# Nanobody substitutions against a Halobacillus flavodoxin-like protein

The surface covered by this nanobody consists of loops flanked by helices, on a flavodoxin-like domain-containing protein from Halobacillus. It presents aromatic and aliphatic side chains, exposed backbone and charges of both signs. Nothing here rests on a binding measurement: every structure and outcome is computed.

Target sequence: MKTIIIYATKHGSTEKAVQLLKEQLASEVEIVNVKNVRGVDLEEYDHVILGGPIYMGRLHKKILAYVYNHLDTLLQKRVGLFICAGVEDLFVQEEELEEAFPYELYVHAVVKEVFGYEFDFRKLSAFEKMTLRARGIEGSVSKLSPPVIKQFAHTIEG

Starting nanobody: EVQLVESGGGLVQAGGSLGLSCSASGLTISETSMGWYRQAPGKQREFVARIWWDGKTKYADTVKGRFTISRDNAKNTVYLQMNSLKPEDTAVYYCSSYVFFATNYWGQGTLVTVSS

Modelled complex:
């Protein structure tokens, strides 16, 4: 069994989530940043996992572009979908997942989850820092959900 | 300090119209994603409408064609125009914002009651 994780990231926000996911998978895993995905042949993989951060209410544009360009192939594969988002309300989480991906892929995916979120405050722009400070946030945040990531891995491989 | 304040709720007859406002302070709505959610008594909170920083909009299927989200960036205010109201639209309506990776801010809500 071979698994590929194709991910997008912003300010390094997704890399730890992807590493945690890899650690929970028993199959042979290849991790590819979507900016480096040219030349990947999806026929080589049994499981395809796709995801990235929600930033300003929208999934990263490069992962969306990849999904749209390969939709027919993805619909023939066992697919898992994730987003990294700081949304506490469970019903808003479900809406964010459904909105993030084309509906046909969302329904097709065997598992779809919100992995939580993190960011390194020092990697943020001056504007982002100022805006977060206005909200009382002056440091890095790490609120990933390892139990959710573990269950996601279990489901995709089950 | 970020604050979202909804207004415009009230009692309206079925088939009528009502406009809601959400005044924002402590953030710039043209640089964020703003939305409306609602919660009827005894039910789960549900999505109603969203407007992104680039002006794109999305609506729940139950309100498409009847509700319109809009904004006035100069007033830092988001609106929800609700037409052809039904008793099923009775709920507390909440304004929300999405800032970067992180959690929504929520307003206190404004009650809309639609009588038959």
């Amino acid at each position: 069994m071979k698994t590929i994780i194709i991910y997008a990231t912003k300010h390094g926000s997704t890399e730890k989530a992807v590493q945690l996911l890899k650690e929970q998978l028993a199959s042979e895993v290849e991790i590819v940043n979507v900016k480096n995905v040219r030349g990947v042949d999806l026929e080589e993989y049994d499981h395809v996992i796709l995801g990235g951060p929600i930033y300003m209410g929208r999934l990263h544009k490069k992962i969306l572009a990849y999904v749209y360009n390969h939709l027919d192939t993805l619909l023939q594969k066992r697919v898992g979908l994730f987003i990294c988002a700081g949304v506490e309300d469970l019903f808003v989480q479900e809406e964010e997942l459904e909105e993030a991906f084309p509906y046909e892929l969302y329904v097709h995916a065997v598992v779809k989850e919100v992995f939580g979120y993190e960011f390194d405050f020092r990697k943020l722009s001056a504007f982002e820092k100022m805006t977060l400070r206005a909200r009382g946030i002056e440091g890095s945040v790490s609120k990933l959900s390892p139990p959710v990531i573990k269950q996601f891995a279990h489901t995709i491989e089950g | 300090e970020v604050q979202l304040v909804e207004s415009g709720g009230g009692l309206v007859q079925a088939g009528g119209s009502l406009g809601l406002s959400c005044s924002a302070s402590g953030l710039t709505i043209s640089e964020t994603s703003m939305g409306w959610y609602r919660q009827a008594p005894g039910k789960q909170r549900e999505f109603v409408a969203r407007i992104w920083w680039d002006g794109k909009t999305k609506y729940a299927d139950t309100v498409k064609g009847r509700f319109t989200i809009s904004r006035d960036n100069a007033k830092n205010t988001v609106y929800l125009q609700m037409n052809s109201l039904k008793p099923e639209d009775t709920a507390v309506y909440y304004c929300s914002s999405y800032v970067f990776f992180a959690t929504n801010y929520w307003g206190q809500g404004t009650l809309v009651t639609v009588s038959s």

Residues are numbered sequentially along each chain, rather than by an antibody scheme. Substitutions are always in the nanobody, and each candidate is built from, and compared with, the best design so far.

## Phe100 to Pro

Changing Phe100 to Pro in CDR3 is predicted to impair binding. The phenylalanine lies against the target's Tyr55, Met56, Phe127, Glu128, Thr131 and Leu132, and forms a backbone hydrogen bond with Met56. Proline is smaller, lacks an amide hydrogen and constrains the loop, any of which could matter here. The candidate has no reliable pose to inspect and is set aside.

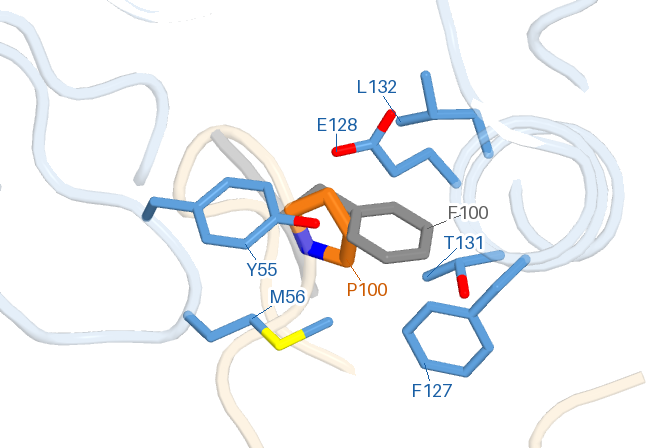
Phe100 to Pro near target Tyr55, Met56 and Phe127, with the old side chain gray, the new one orange and target residues blue. Only one of the repeated predictions is pictured each time, with dashes for its possible hydrogen bonds; a bond that most other predictions lack is treated as absent in the text.

## Tyr98 to Arg

Tyr98 to Arg, also in CDR3, is predicted to be deleterious. The tyrosine rests on the target's Ile54, Gly57, Val87 and Glu96. Arginine could in principle pair with that glutamate, but the model cannot place this candidate with confidence, so the cause remains open. The starting design stays.

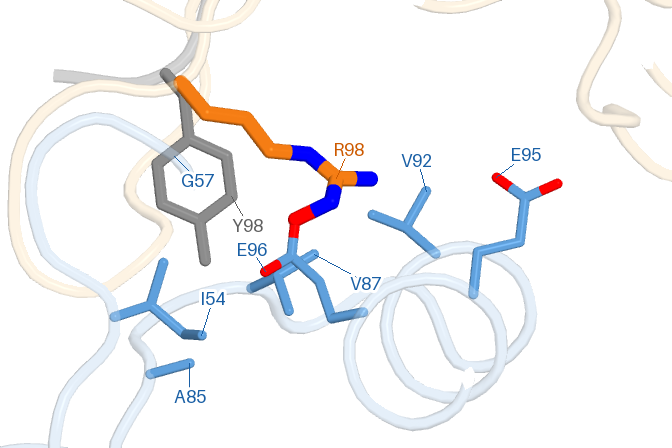
Tyr98 to Arg beside target Ile54, Gly57, Val87 and Glu96.

## Trp52 to Tyr, Lys56 to Asp and Tyr98 to Arg

Combining Trp52 to Tyr and Lys56 to Asp in CDR2 with Tyr98 to Arg gives a candidate predicted to bind far more tightly. Lys56 sat close to a like charge, the target's Arg58, whereas Asp56 forms a salt bridge with it. Tyr52 keeps the tryptophan's contact with Arg58 but gives up its hydrogen bond to target Gly57 and its contact with Glu99.

Arg98 now lies along target Met56 and Val87 and pairs with Glu96, which loses its bridge to the nanobody's Arg50. Better charge matching is a plausible explanation, although no single substitution can take the credit. Since Arg98 alone fared poorly, its effect evidently depends on the accompanying changes. All three are carried forward.

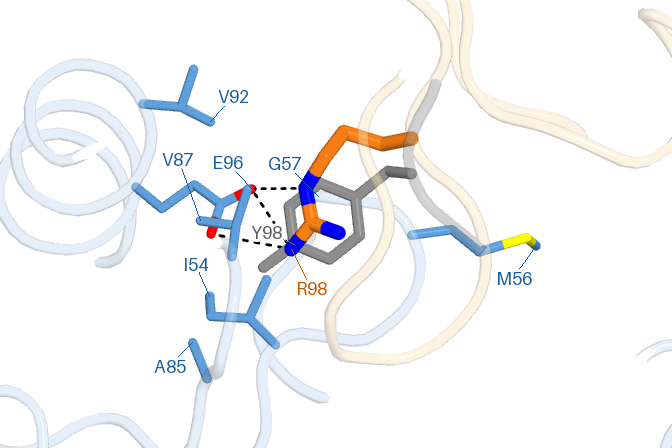
Tyr98 to Arg among target Met56, Val87 and Glu96.

## Glu31 to Leu

With Glu31 to Leu in CDR1, the nanobody is expected to be a much weaker binder. The glutamate touches the target's Phe127, which would seem a suitable neighbor for leucine. Yet no dependable pose emerges, and the contacts offer no explanation. Glu31 is retained.

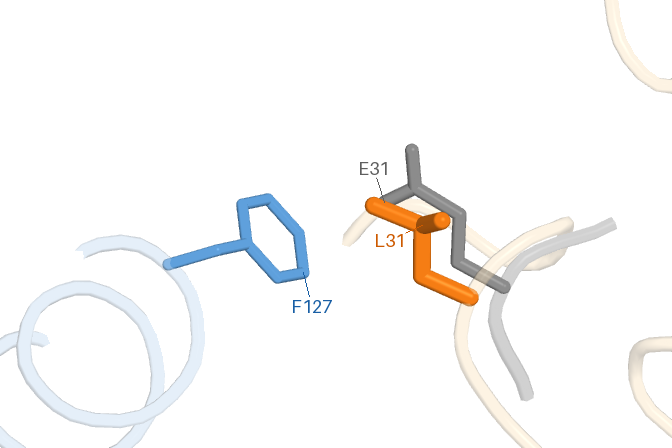
Glu31 to Leu next to target Phe127.

## Thr32 to Ile, Arg98 to Glu and Phe100 to Tyr

The candidate carrying Thr32 to Ile, Arg98 to Glu and Phe100 to Tyr comes out far behind in the prediction. In CDR1, Ile32 makes fuller contact with target Met56 than threonine did, and Tyr100 extends its predecessor's contacts to Met56, Phe127 and Thr131. Glu98 gains a hydrogen bond to the backbone of target Gly57, but puts a negative charge beside Glu96, where there had been a salt bridge. That repulsion is the likeliest culprit, though it is not tested separately. None of these changes is kept.

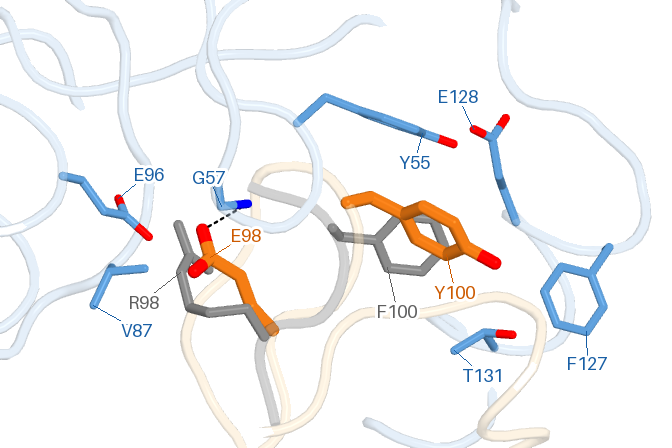
Phe100 to Tyr and Arg98 to Glu, with target Tyr55, Gly57, Glu96 and Phe127.

## Ala102 to Leu

Ala102 to Leu in CDR3 is predicted to be neutral. Alanine touches the target's Gly86 and Tyr117. Leucine also reaches Phe119 and Leu132, and its backbone hydrogen-bonds to Arg135. Meanwhile, the nanobody's Phe101 loses a backbone hydrogen bond with Gly86, so gains and losses may cancel. The best design so far is unchanged.

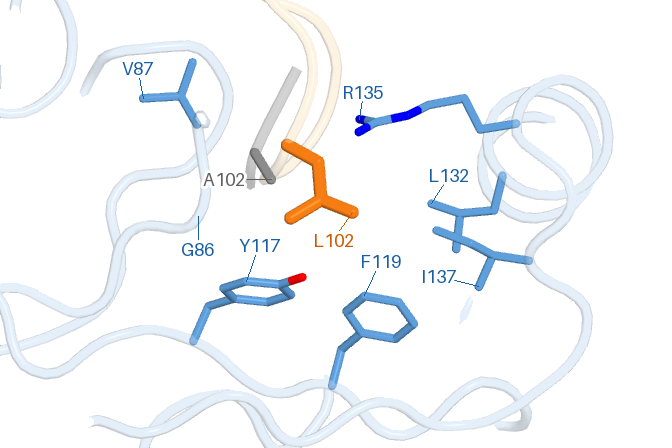
Ala102 to Leu near target Gly86, Tyr117, Phe119 and Leu132.

## Thr32 to Val

Replacing Thr32 with Val leaves predicted binding about the same. Both side chains only graze the target's Met56, so exchanging a hydroxyl for a methyl group probably alters little at the interface. Thr32 stays.

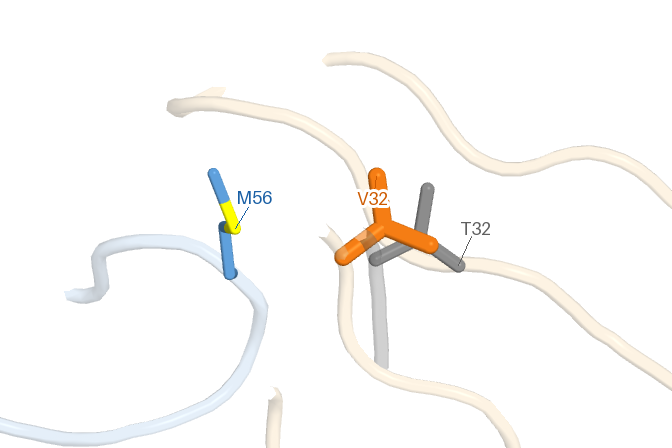
Thr32 to Val beside target Met56.

## Ala102 to Leu and Thr103 to Ile

Pairing Ala102 to Leu with Thr103 to Ile in CDR3 is predicted to improve binding. Here Leu102 touches target Gly86 and Tyr117, just as alanine did. Thr103 had no consistent partner, whereas Ile103 settles against target Arg135, whose long side chain offers nonpolar surface as well as charge. Because Leu102 alone was neutral, the gain appears to come from isoleucine, possibly in cooperation with leucine. Both enter the best design so far.

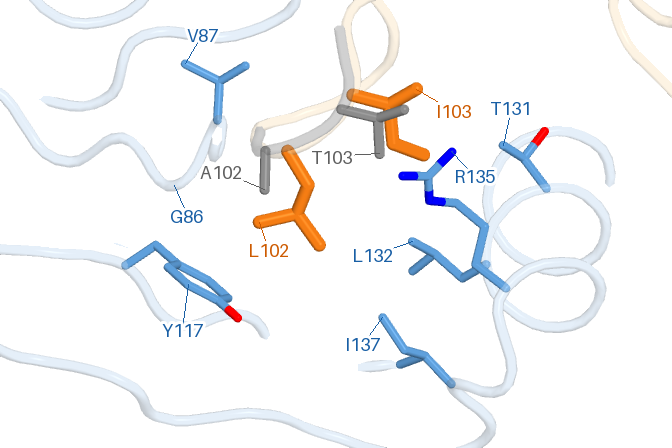
Ala102 to Leu and Thr103 to Ile, with target Gly86, Tyr117 and Arg135.

## Lys58 to Gln and Phe101 to Ile

Together, Lys58 to Gln in CDR2 and Phe101 to Ile in CDR3 are predicted to be neutral. Glutamine gives up lysine's salt bridge and hydrogen bond with target Glu99. Phe101 spreads across target Lys10, His11, Ser13, Pro53 to Tyr55, and Phe119. The smaller isoleucine touches Tyr55 and Tyr117 and makes backbone hydrogen bonds with Gly86 and Val87, which may offset the losses. Neither substitution is adopted.

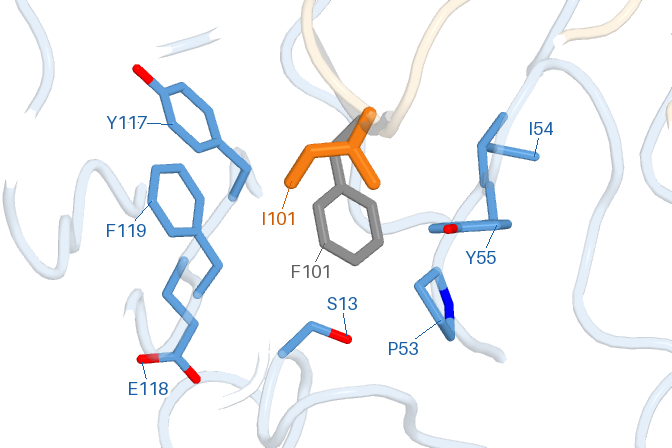
Phe101 to Ile among target Pro53, Tyr55, Tyr117 and Phe119.

## Lys58 to Arg and Arg98 to Tyr

A candidate with Lys58 to Arg and Arg98 to Tyr is predicted to bind more weakly. The new arginine preserves the salt bridge with target Glu99, though not the hydrogen bond to its backbone. Tyr98 contacts target Met56, Gly57 and Val92 but cannot supply the salt bridge to Glu96. The nanobody's Asp56 also loses a bridge to target Lys61. The lost charge pairs may account for the decline, and the candidate is dropped.

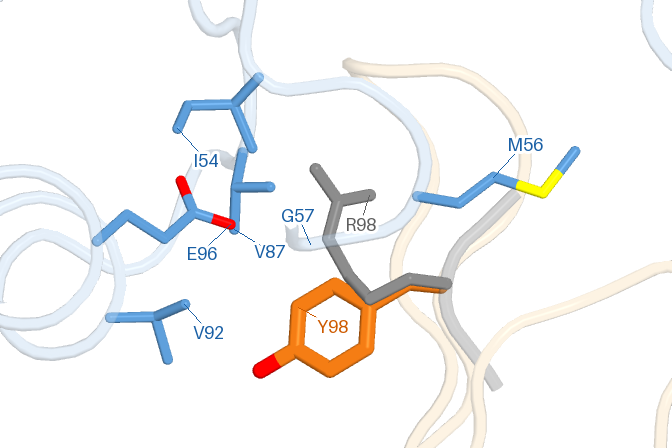
Arg98 to Tyr near target Met56, Gly57, Val92 and Glu96.

## Tyr52 to Asp and Phe100 to Lys

Tyr52 to Asp with Phe100 to Lys is predicted to be strongly deleterious. Tyr52 leans on target Arg58, while Phe100 at this stage contacts Tyr55, Phe119, Leu124, Glu128 and Leu132. Both rings give way to charged groups, and lysine may be ill suited to such largely nonpolar surroundings. Without a trustworthy pose this remains conjecture. Both aromatic residues stay.

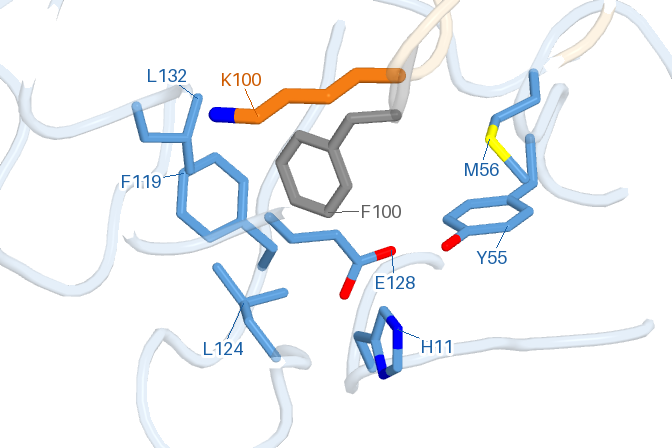
Phe100 to Lys, with the variant laid onto the earlier design's pose, near target Tyr55, Phe119, Leu124 and Leu132.

## Tyr52 to His and Leu102 to Ala

Tyr52 to His plus Leu102 to Ala is predicted to impair binding severely. The nanobody shifts on the target. His52 still touches target Arg58, and adds contact with Gly57 and a hydrogen bond to Glu99. Ala102 leaves Gly86 and Tyr117 for Ile54, Ala85 and the backbone of Val87. The nanobody's Ser33 loses its hold on target Met56, and Arg50 switches from Glu95 to Glu99. The new contacts apparently fail to compensate for the displacement, which cannot be assigned to either substitution. Both are discarded.

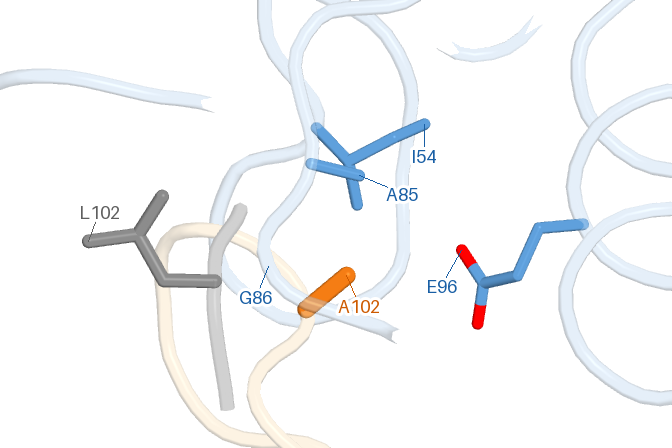
Leu102 to Ala, with the old binder laid onto the new pose, near target Ile54, Ala85 and Gly86.

## Arg98 to Tyr and Tyr105 to Trp

Arg98 to Tyr combined with Tyr105 to Trp in CDR3 comes out behind in the prediction. Tyr105 only brushed target Arg135, whereas tryptophan rests on both Arg135 and Thr131. Tyr98 hydrogen-bonds to target Glu96 in place of the salt bridge, and the bridge from Asp56 to target Lys61 again disappears. Both candidates that restore Tyr98 fall behind, suggesting that this background prefers arginine, although each carries a second change. The best design so far stands.

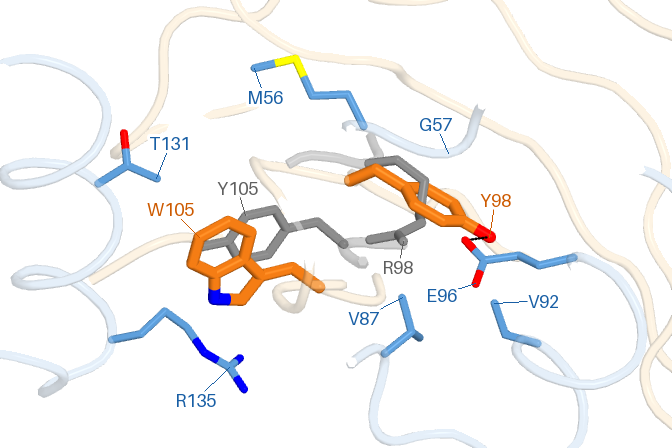
Arg98 to Tyr and Tyr105 to Trp, with target Glu96, Thr131 and Arg135.

## Ile29 to Val and Phe100 to Pro

Ile29 to Val in CDR1 together with Phe100 to Pro is predicted to be beneficial. Neither residue at position 29 makes lasting contact with the target. Pro100 lies against target Tyr55, Met56, Phe127 and Glu128, giving up phenylalanine's reach to Phe119, Leu124 and Leu132 and its backbone hydrogen bond with Met56. Charge pairs also rearrange: target Glu99 trades the nanobody's Lys58 for Arg50, and Arg98 gains a bridge to target Glu95.

Proline was unfavorable in the starting design, so it may suit only the remodeled CDR3, though an indirect effect of Val29 cannot be excluded. Both are carried forward.

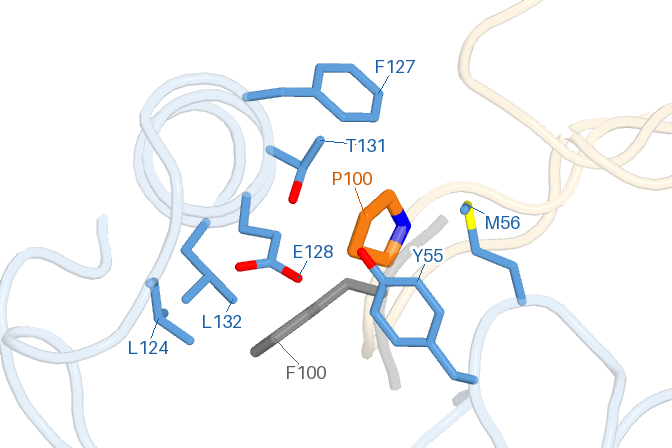
Phe100 to Pro beside target Tyr55, Met56, Phe127 and Glu128.

## Glu31 to Leu

In this background, Glu31 to Leu is expected to give a stronger binder. Leucine touches target Phe127, as glutamate did. Elsewhere, the nanobody's Lys58 regains target Glu99 from Arg50, and Arg98 recovers contact with Val87 while losing Glu95. A nonpolar partner plausibly suits Phe127, but only in the right setting: the same substitution fared very poorly earlier, and the contacts do not explain the reversal. Leu31 is kept.

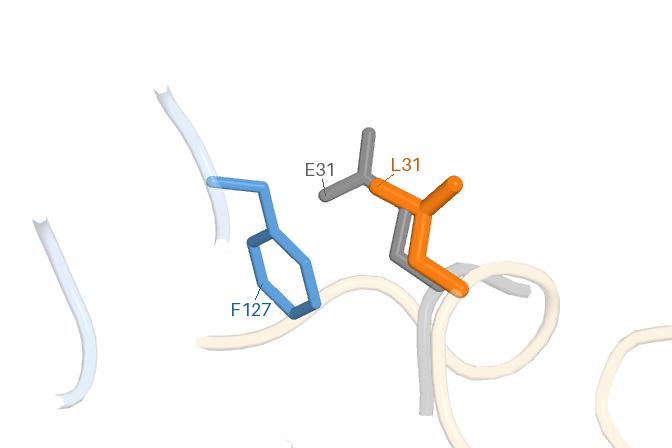
Glu31 to Leu alongside target Phe127.

## The resulting design

The best design overall carries Val29, Leu31, Tyr52, Asp56, Arg98, Pro100, Leu102 and Ile103. It is predicted to bind far more tightly than the starting nanobody, with a confidently modeled interface.

Final nanobody: EVQLVESGGGLVQAGGSLGLSCSASGLTVSLTSMGWYRQAPGKQREFVARIYWDGDTKYADTVKGRFTISRDNAKNTVYLQMNSLKPEDTAVYYCSSRVPFLINYWGQGTLVTVSS

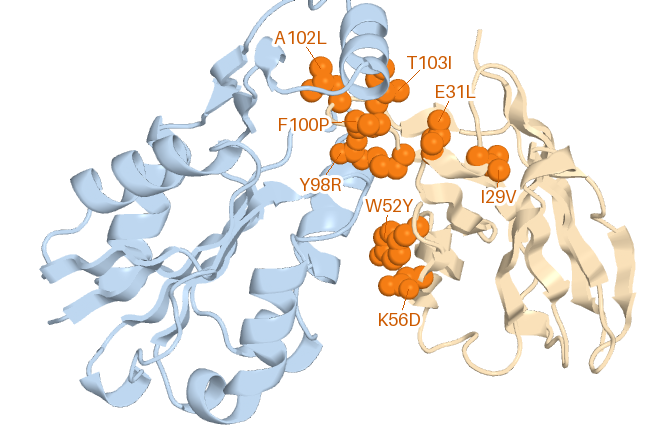
The whole final complex, with the target pale blue, the binder pale orange and side chains that differ from the start as orange spheres.

## What this target wants from a binder

The predictions favor complementary charges around a nonpolar center. Acidic nanobody residues at positions 54 and 56 meet target Arg58, while Arg50, Arg98 and Lys58 pair with target Glu95, Glu96 and Glu99, respectively. The Lys58 pairing appears dispensable, at least alongside Ile101.

CDR3 positions 100 to 103 favor nonpolar side chains. Pro100 sits by target Tyr55, Met56 and Phe127, Phe101 by Phe119 and Leu132, Leu102 by Tyr117, and Ile103 on Arg135. Backbone hydrogen bonds fasten this loop to target Val87 and Glu88. Nearby, the nanobody's Leu31 covers Phe127, Ser33 holds Met56, and Tyr52 rests on Arg58.

The predictions argue against an acid facing target Glu96, lysine at position 100, and aspartate or histidine at position 52, although each was tried only in combination. They also favor judging substitutions in context, since Arg98, Pro100 and Leu31 each lost on first appearance and all belong to the best design.